Fitting an antibody to an acidic helical surface

How does a binder grip helices on which hydrophobic side chains lie among acids and amides? Covering a nonpolar patch pays, but any charged or polar group covered along with it loses water and needs a new partner. That is the problem posed by this site on a DUF2524 domain-containing protein from Bacillaceae, and the binder here is an antibody Fv. Every structure and outcome below is a computed prediction, and none comes from an experiment.

The target sequence is: MATRQSVENCLQQCEEVLRIASDEYTQGAKQEHYNDESYIEAQGLLQTAANEIETLVASGNLQQREQLKLMRNQIQQMQHNMIVLNR

The starting antibody is: VH: QVQLVQSGAEVKKPGASVKVSCKASGYTFIGNDMHWVRQAPGQGLEWIGKIDIYNGEKHFNQKFEDRATLTVDRSTSTVYMELSSLRSEDTAVYYCAKTRVITMKYWGQGTTVTVSS VL: DIQMTQSPSSLSASVGDRVTITCRTSGNIGRKLAWYQQKPGKAPKLLIYNRKFLADAVPSRFSGSGSGTDYTLTISSLQPEDFATYYCQHYSKRSNTFGGGTKVEIK

In silico complex, binder last:
Amino acid sequence: MATRQSVENCLQQCEEVLRIASDEYTQGAKQEHYNDESYIEAQGLLQTAANEIETLVASGNLQQREQLKLMRNQIQQMQHNMIVLNR
Amino acid sequence: QVQLVQSGAEVKKPGASVKVSCKASGYTFIGNDMHWVRQAPGQGLEWIGKIDIYNGEKHFNQKFEDRATLTVDRSTSTVYMELSSLRSEDTAVYYCAKTRVITMKYWGQGTTVTVSS
Amino acid sequence: DIQMTQSPSSLSASVGDRVTITCRTSGNIGRKLAWYQQKPGKAPKLLIYNRKFLADAVPSRFSGSGSGTDYTLTISSLQPEDFATYYCQHYSKRSNTFGGGTKVEIK
């Protein structure tokens, strides 16, 4: 069973990851042939956040699962954006 | 909810070693690193090194690389920092700090180590 | 190895003043810079990460900016609880370096 605190911690960390990834995405969009170590690191943070969401969503109550699913959508959209930019 | 509780104050003689513990509680899934930072009286913060809790990978400030040892006991969620060949200038408060997604968000209460003859 | 030069080393200010603290690095650190506040007898408290993002519960009077080798912490209107020592930090997977600190004292 996911605790209230563990879900809140996860959502807060995901917001931090999104801020970092969005900043890296914005910097990458300004540069041709972007291949920055920090960009790749941010992609890794997104994947780790997605993995934790999947763990918590399985054991959350209705409200917790809705919050986590909304965050999952944001994480997945940023993952997609960063892959497309780097092609 | 994340709490880092460190072992108590130590008094040591020059040439000895000190081992400070840092017991973690609460959950984190991103960026499982434990850092050690010290602060001599009236001085600034000085990074000693870090250990990745998951895979044991370590990185050190070059100044401490030959004297500092970092270990982890995963069964007790405790990280240890050992500093050998102590000198009077090693007198300081030693902090553990845990990183998650960003830099050092969670800190222990500090452990005073005094090195005197 | 990145060297961090923080200035000034100390300053005196009055409540309500705008305070600016700078941190210069010996090389480009790629936006991975943090600011900490420390009061006597306490562990440091994270204020700013990734050069500009406020940590949780940090008042909006604190702001960070900079890029490359030059970074700035600004307190827009100094409050009594802001008298403390401030440290910048470069962080990476392999190394961390703190600046020398800036002590902000009441005038």

Antibody residues carry H: for the heavy chain or L: for the light chain, and target residues have no prefix. Numbering runs sequentially along each chain and follows no antibody scheme.

In the starting model, the heavy chain's CDR-H3 loop rests against Gln13, Glu16 and Val17. The light chain supplies salt bridges from L:Arg31 to Glu24, L:Lys32 to Glu41 and L:Arg51 to Asp23, along with aromatic rings near Arg19. Each design alters the running best, initially this antibody, and is compared with it.

1. What happens on changing L:Tyr49 to Arg, in the framework just before CDR-L2? Predicted binding is sharply reduced, and the substitution is dropped. The tyrosine lies against Glu16 and Ile20 and hydrogen-bonds to Arg19, whereas the variant cannot be placed reliably on the target. Arginine might seem a good partner for Glu16, but it probably covers Ile20 less well and brings a positive charge close to Arg19.

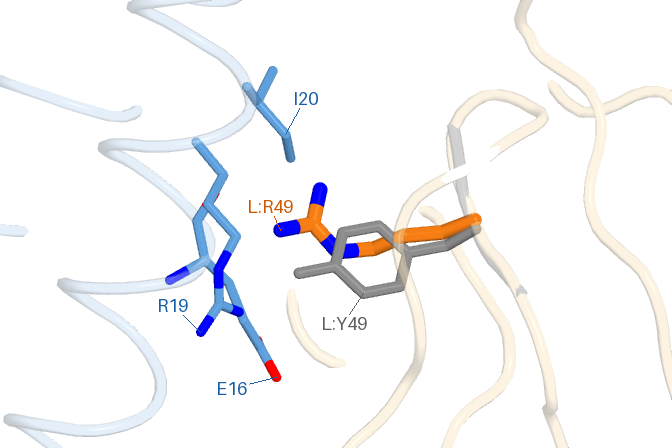
L:Tyr49 to Arg, overlaid on the earlier pose near Glu16, Arg19 and Ile20, with the old side chain gray, the new one orange and target residues blue. The close-ups each come from a single predicted structure, whose polar contacts are dashed; the text counts only contacts that most of the models share.

2. How does L:Phe53 to Ile, in CDR-L2, fare? The modelled interface deteriorates badly, so phenylalanine stays. Its ring sits against Arg19 and Asp23, and with isoleucine no dependable binding arrangement emerges. Both residues are hydrophobic, which suggests that shape matters: a flat ring can lie along an arginine side chain in a way that a branched one cannot.

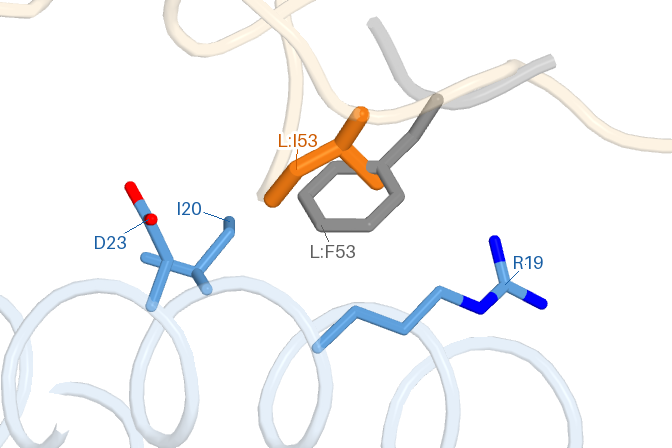
L:Phe53 to Ile, with Arg19, Ile20 and Asp23.

3. What about L:Arg31 to Asn in CDR-L1, together with L:Phe53 to Asp? The pair is predicted to weaken binding greatly and is discarded. Besides removing the ring, it removes an arginine that forms a salt bridge with Glu24, touches Gln27 and hydrogen-bonds to Ser38. The model settles on no trustworthy pose. Asparagine is short and neutral, and the new aspartate could be repelled by Asp23, but the damage cannot be divided between them.

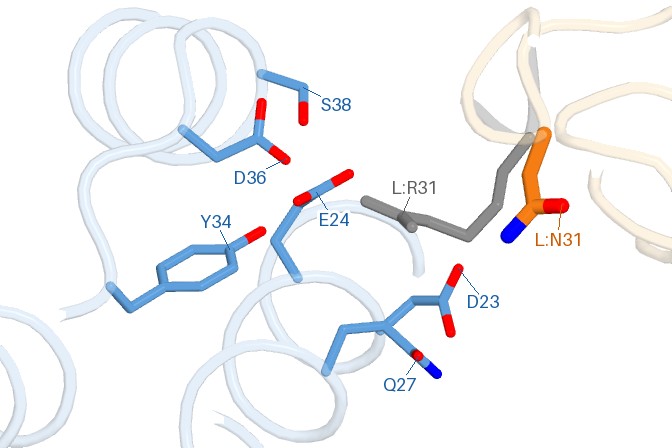
L:Arg31 to Asn, overlaid on the earlier pose, with nearby residues including Glu24, Gln27 and Ser38.

4. And L:Phe53 to His? This is expected to hurt severely, and the starting antibody remains the running best. The model again loses confidence in where the antibody sits. Histidine is flat and aromatic, but smaller and more polar than phenylalanine. Taken with the isoleucine result, this suggests that the surface at Arg19 and Asp23 prefers a ring that is both broad and nonpolar.

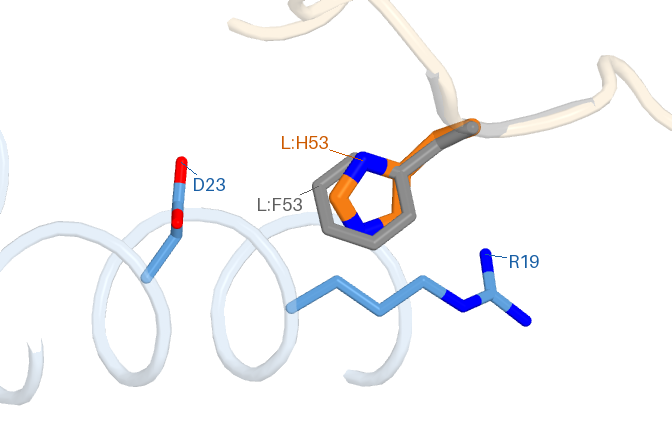
L:Phe53 to His, overlaid on the earlier pose beside Arg19 and Asp23.

5. What does L:Lys93 to Ser do in CDR-L3? Predicted binding is essentially unchanged, and the substitution is not kept. The lysine only grazes Glu41, and serine makes no lasting contact. A positive charge merely in the neighbourhood of an acid appears to contribute little.

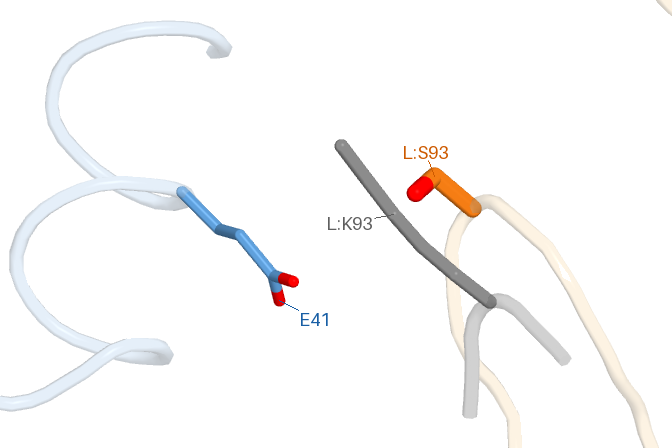
L:Lys93 to Ser, with Glu41.

6. How does the complex respond to H:Arg100 to Asn, in CDR-H3? The modelled interface improves, and this design becomes the running best. Arginine only brushes Gln13, while asparagine hydrogen-bonds to both Gln13 and Glu16. In CDR-H1, H:Tyr27 also gains contact with Ser6, a backbone hydrogen bond to Asn9 and a hydrogen bond to Glu52. The compact amide, which can both donate and accept, seems to fit where the long cation does not, and may let the neighbouring loop settle against the target.

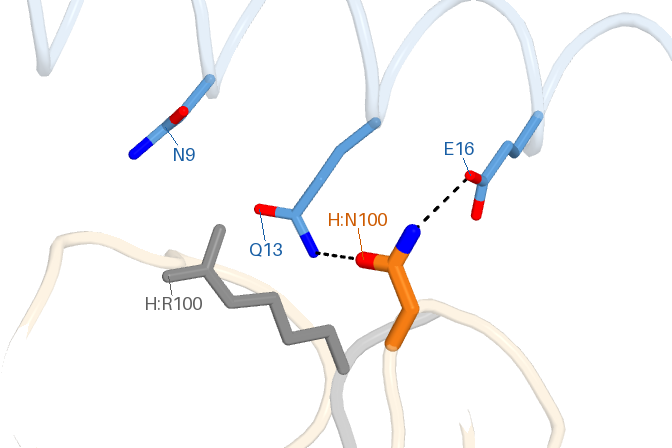
H:Arg100 to Asn, with Asn9, Gln13 and Glu16.

7. What does L:Lys93 to Ser do in this new background? Predicted binding again stays about level, and the lysine is retained. Neither side chain holds a consistent contact with the target, so the position appears to lie outside the working interface.

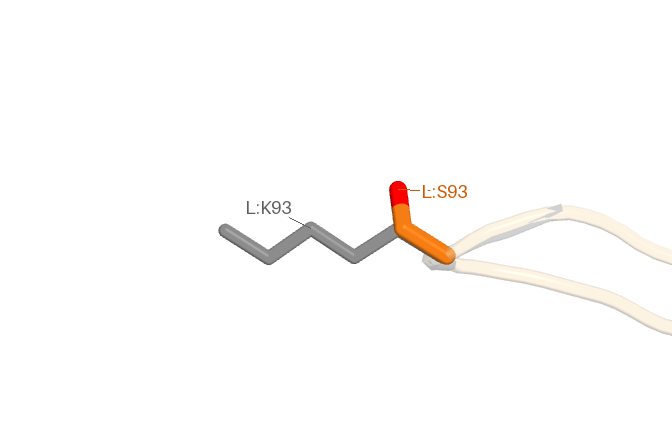
L:Lys93 to Ser, with no target residue near enough to be drawn.

8. What comes of H:Thr28 to Ile, in CDR-H1? The substitution makes little difference to predicted binding and is not carried forward. Threonine sits against Gln13, which isoleucine hardly reaches. The hydrogen bond from H:Asn100 to Gln13 and the contact between H:Ile30 and Leu45 also disappear, with no evident cost. Isoleucine branches at the same carbon as threonine, which may be why it is tolerated.

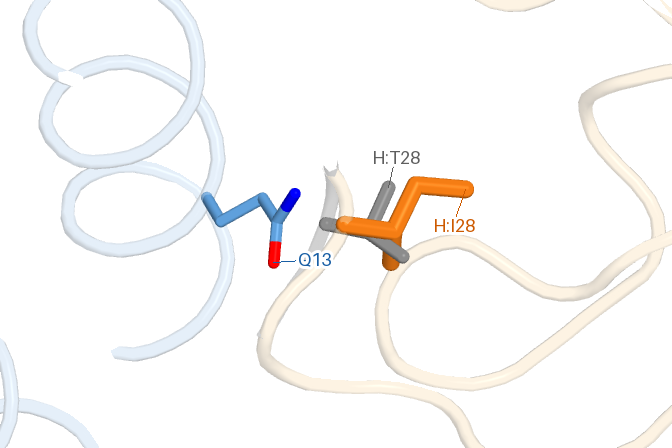
H:Thr28 to Ile, with Gln13.

9. How about H:Ile102 to Leu, in CDR-H3? This is predicted to strengthen binding, giving a new running best. Isoleucine touches Ile20, and leucine keeps that contact while extending to Glu41 and Leu45. The two are isomers, so the gain most likely comes from shape. Branching one carbon farther from the backbone seems to let leucine span the nonpolar surface between Ile20 and Leu45.

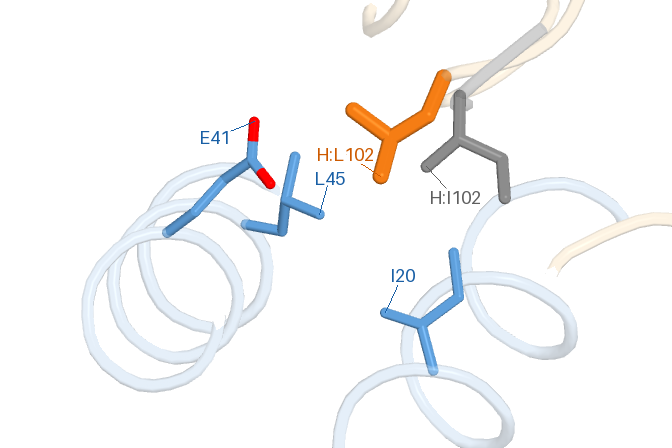
H:Ile102 to Leu, with Ile20, Glu41 and Leu45.

10. What is the effect of H:Thr28 to His? Predicted binding is reduced, so threonine stays. Histidine gives up the contact with Gln13 and only skims Asn9 and Glu52. H:Tyr27 loses its hydrogen bonds to Asn9 and Glu52, and the backbone of H:Phe29 loses its bond to Gln13, although L:Asn50 gains contact with Ile20. The ring apparently unsettles its neighbours in CDR-H1 while offering little itself.

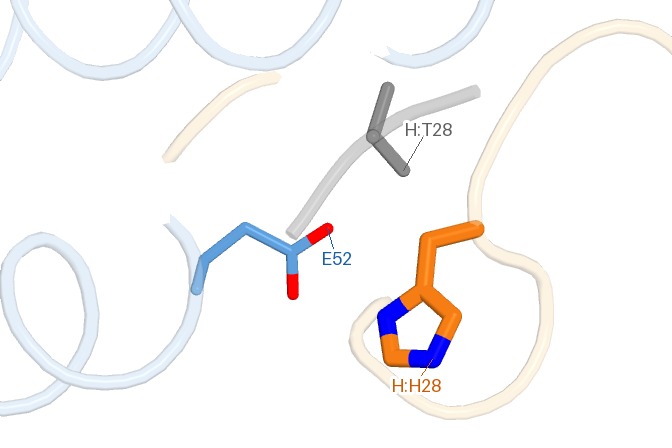
H:Thr28 to His near Glu52, with the earlier binder overlaid on the new pose.

11. What if H:Asn100 to Gly is combined with H:Leu102 to Arg? The modelled interface deteriorates drastically, and both substitutions are dropped. No credible pose is found. Glycine has no side chain to bond with Gln13 and Glu16 and may loosen the loop. Arginine could in principle pair with Glu41, but it puts a charge where leucine covers Ile20 and Leu45. Either change, or both, could be responsible.

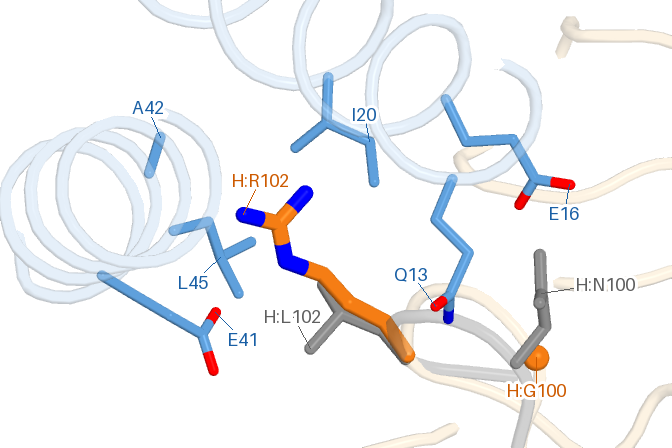
H:Asn100 to Gly and H:Leu102 to Arg, overlaid on the earlier pose, with nearby residues including Gln13, Glu16, Ile20, Glu41 and Leu45.

12. How does H:Asn100 to Ser compare? It is expected to hurt, and asparagine is retained. Serine still hydrogen-bonds to Glu16, but the bond to Gln13 now comes from its backbone. Elsewhere, H:Tyr27 loses packing against Asn9 and L:Asn50 loses its bond to Asp23, while L:Arg31 gains a salt bridge to Asp36 and L:Tyr49 gains contact with Ile20. These mixed changes do not clearly explain the result, though asparagine's reach may suit the gap better.

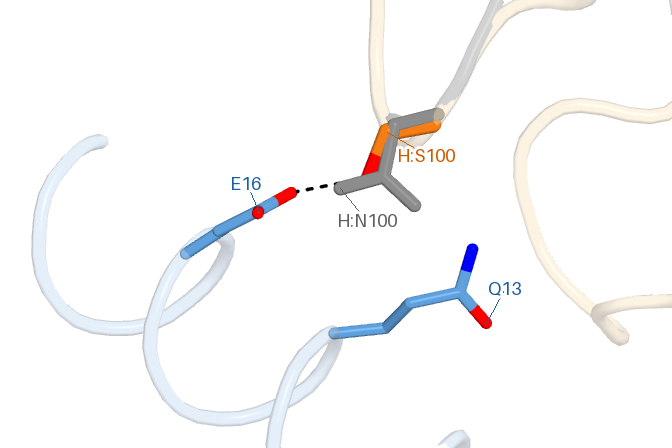
H:Asn100 to Ser, with Gln13 and Glu16.

13. Where does H:Thr28 to Tyr lead? It is predicted to weaken binding substantially and is set aside. Tyrosine leaves Gln13 for Glu52 and Thr55, and the antibody shifts on the target. New hydrogen bonds join H:Lys98 to Gln13, H:Tyr106 to Gln12 and the L:Gly30 backbone to Ser38, but H:Tyr27 loses its hold on Ser6, Asn9 and Glu52. With isoleucine tolerated, histidine worse and tyrosine much worse, the likely problem is a bulky ring displacing the loop.

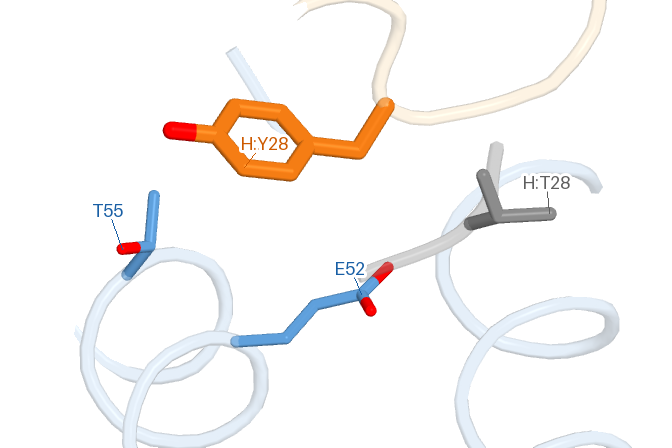
H:Thr28 to Tyr near Glu52 and Thr55, with the earlier binder overlaid on the new pose.

14. What follows from L:Leu54 to Asp, in CDR-L2? Predicted binding is greatly reduced, so leucine stays. It makes only glancing contact with Arg19, and aspartate has no persistent partner on the target. L:Tyr49 gains a hydrogen bond to Glu16, but H:Leu102 loses Glu41 and Leu45. The local contacts hardly account for so large an effect. Leucine may support the loop's shape, or an extra negative charge may be unwelcome near this acidic surface.

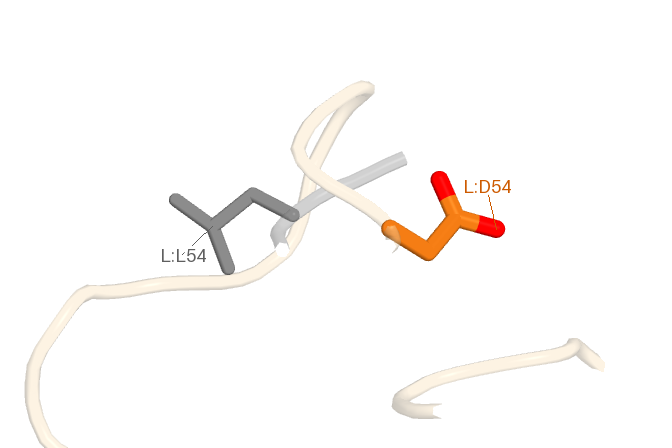
L:Leu54 to Asp, with no target residue within drawing range.

15. What results from H:Phe29 to Asn in CDR-H1, made with L:Lys32 to Arg in CDR-L1? Together they are expected to help, and the design becomes the running best. Phenylalanine contacts Cys10, Gln13, Thr48, Ala49 and Glu52, with a backbone bond to Gln13, whereas asparagine concentrates on Glu52, touching it and hydrogen-bonding to it. Arginine keeps lysine's salt bridge to Glu41, adds one to Glu24 and bonds to the Ser38 backbone, as its broad guanidinium group allows. H:Thr28 gains a hydrogen bond to Gln13, L:Arg31 gains one to Ser38, and H:Ile30 reaches Ala49, while H:Tyr27 loses packing with Asn9 and H:Val101 with Ile20. Better polar pairing may outweigh the lost packing, but neither substitution is tried alone, so the credit belongs to the pair.

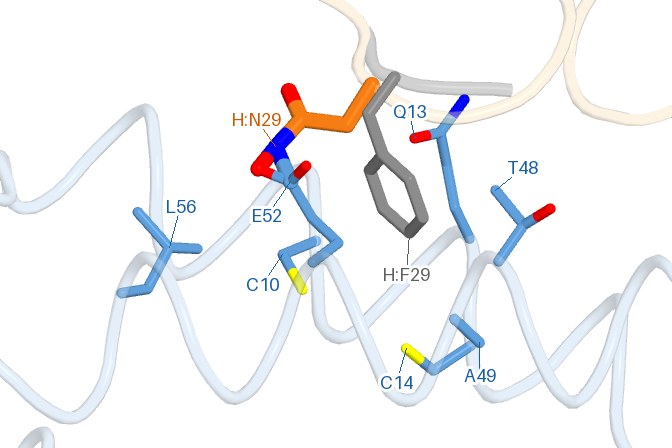
H:Phe29 to Asn, with nearby residues including Cys10, Gln13, Thr48, Ala49 and Glu52.

16. What does L:Ala55 to Gln do in CDR-L2? Predicted binding is about the same, and the running best stands. Alanine has no regular contact with the target, and glutamine just reaches Glu16. The longer side chain seems to have room but no firm interaction to make.

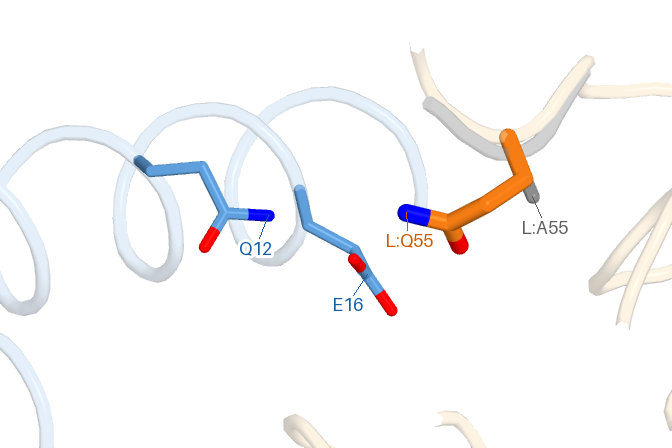
L:Ala55 to Gln, with Gln12 and Glu16.

The best design overall is design 15, which carries H:Arg100 to Asn, H:Ile102 to Leu, H:Phe29 to Asn and L:Lys32 to Arg. Its modelled interface is confidently placed and greatly improved over the start.

Its sequence is: VH: QVQLVQSGAEVKKPGASVKVSCKASGYTNIGNDMHWVRQAPGQGLEWIGKIDIYNGEKHFNQKFEDRATLTVDRSTSTVYMELSSLRSEDTAVYYCAKTNVLTMKYWGQGTTVTVSS VL: DIQMTQSPSSLSASVGDRVTITCRTSGNIGRRLAWYQQKPGKAPKLLIYNRKFLADAVPSRFSGSGSGTDYTLTISSLQPEDFATYYCQHYSKRSNTFGGGTKVEIK

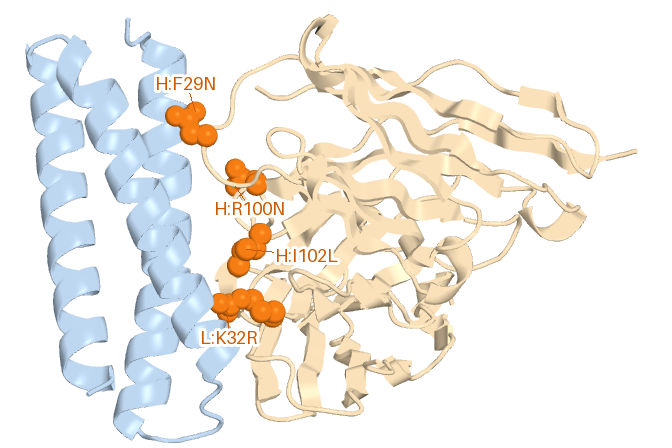
The whole final complex, with the target pale blue, the antibody pale orange and the side chains that differ from the start as orange spheres.

So what does this target want? On the heavy chain, the predictions favor compact polar side chains facing polar partners: asparagine at H:100 for Gln13 and Glu16, and threonine at H:28, which leaves H:Tyr27 in place against Ser6, Asn9 and Glu52. They favor aliphatic side chains over the nonpolar patch, with H:Ile30 and H:Val101 at Val17 and leucine at H:102 spanning Ile20 and Leu45.

On the light chain, they favor keeping the rings of L:Tyr49 and L:Phe53 beside Arg19, and positive charges that pair directly with acids: L:Arg31 with Glu24, L:Arg32 with Glu24 and Glu41, and L:Arg51 and L:Lys52 with Asp23. Arginine at L:32 and asparagine at H:29, which bonds to Glu52, are supported only as a pair.

The predictions argue against bulky rings at H:28, the tested replacements for L:Tyr49 and L:Phe53, aspartate at L:54, and glycine at H:100 combined with arginine at H:102. The changes tried at L:55 and L:93 offer little. Acidic as the site is, the modelled interface rewards positive charge only where the side chain fits and reaches a partner.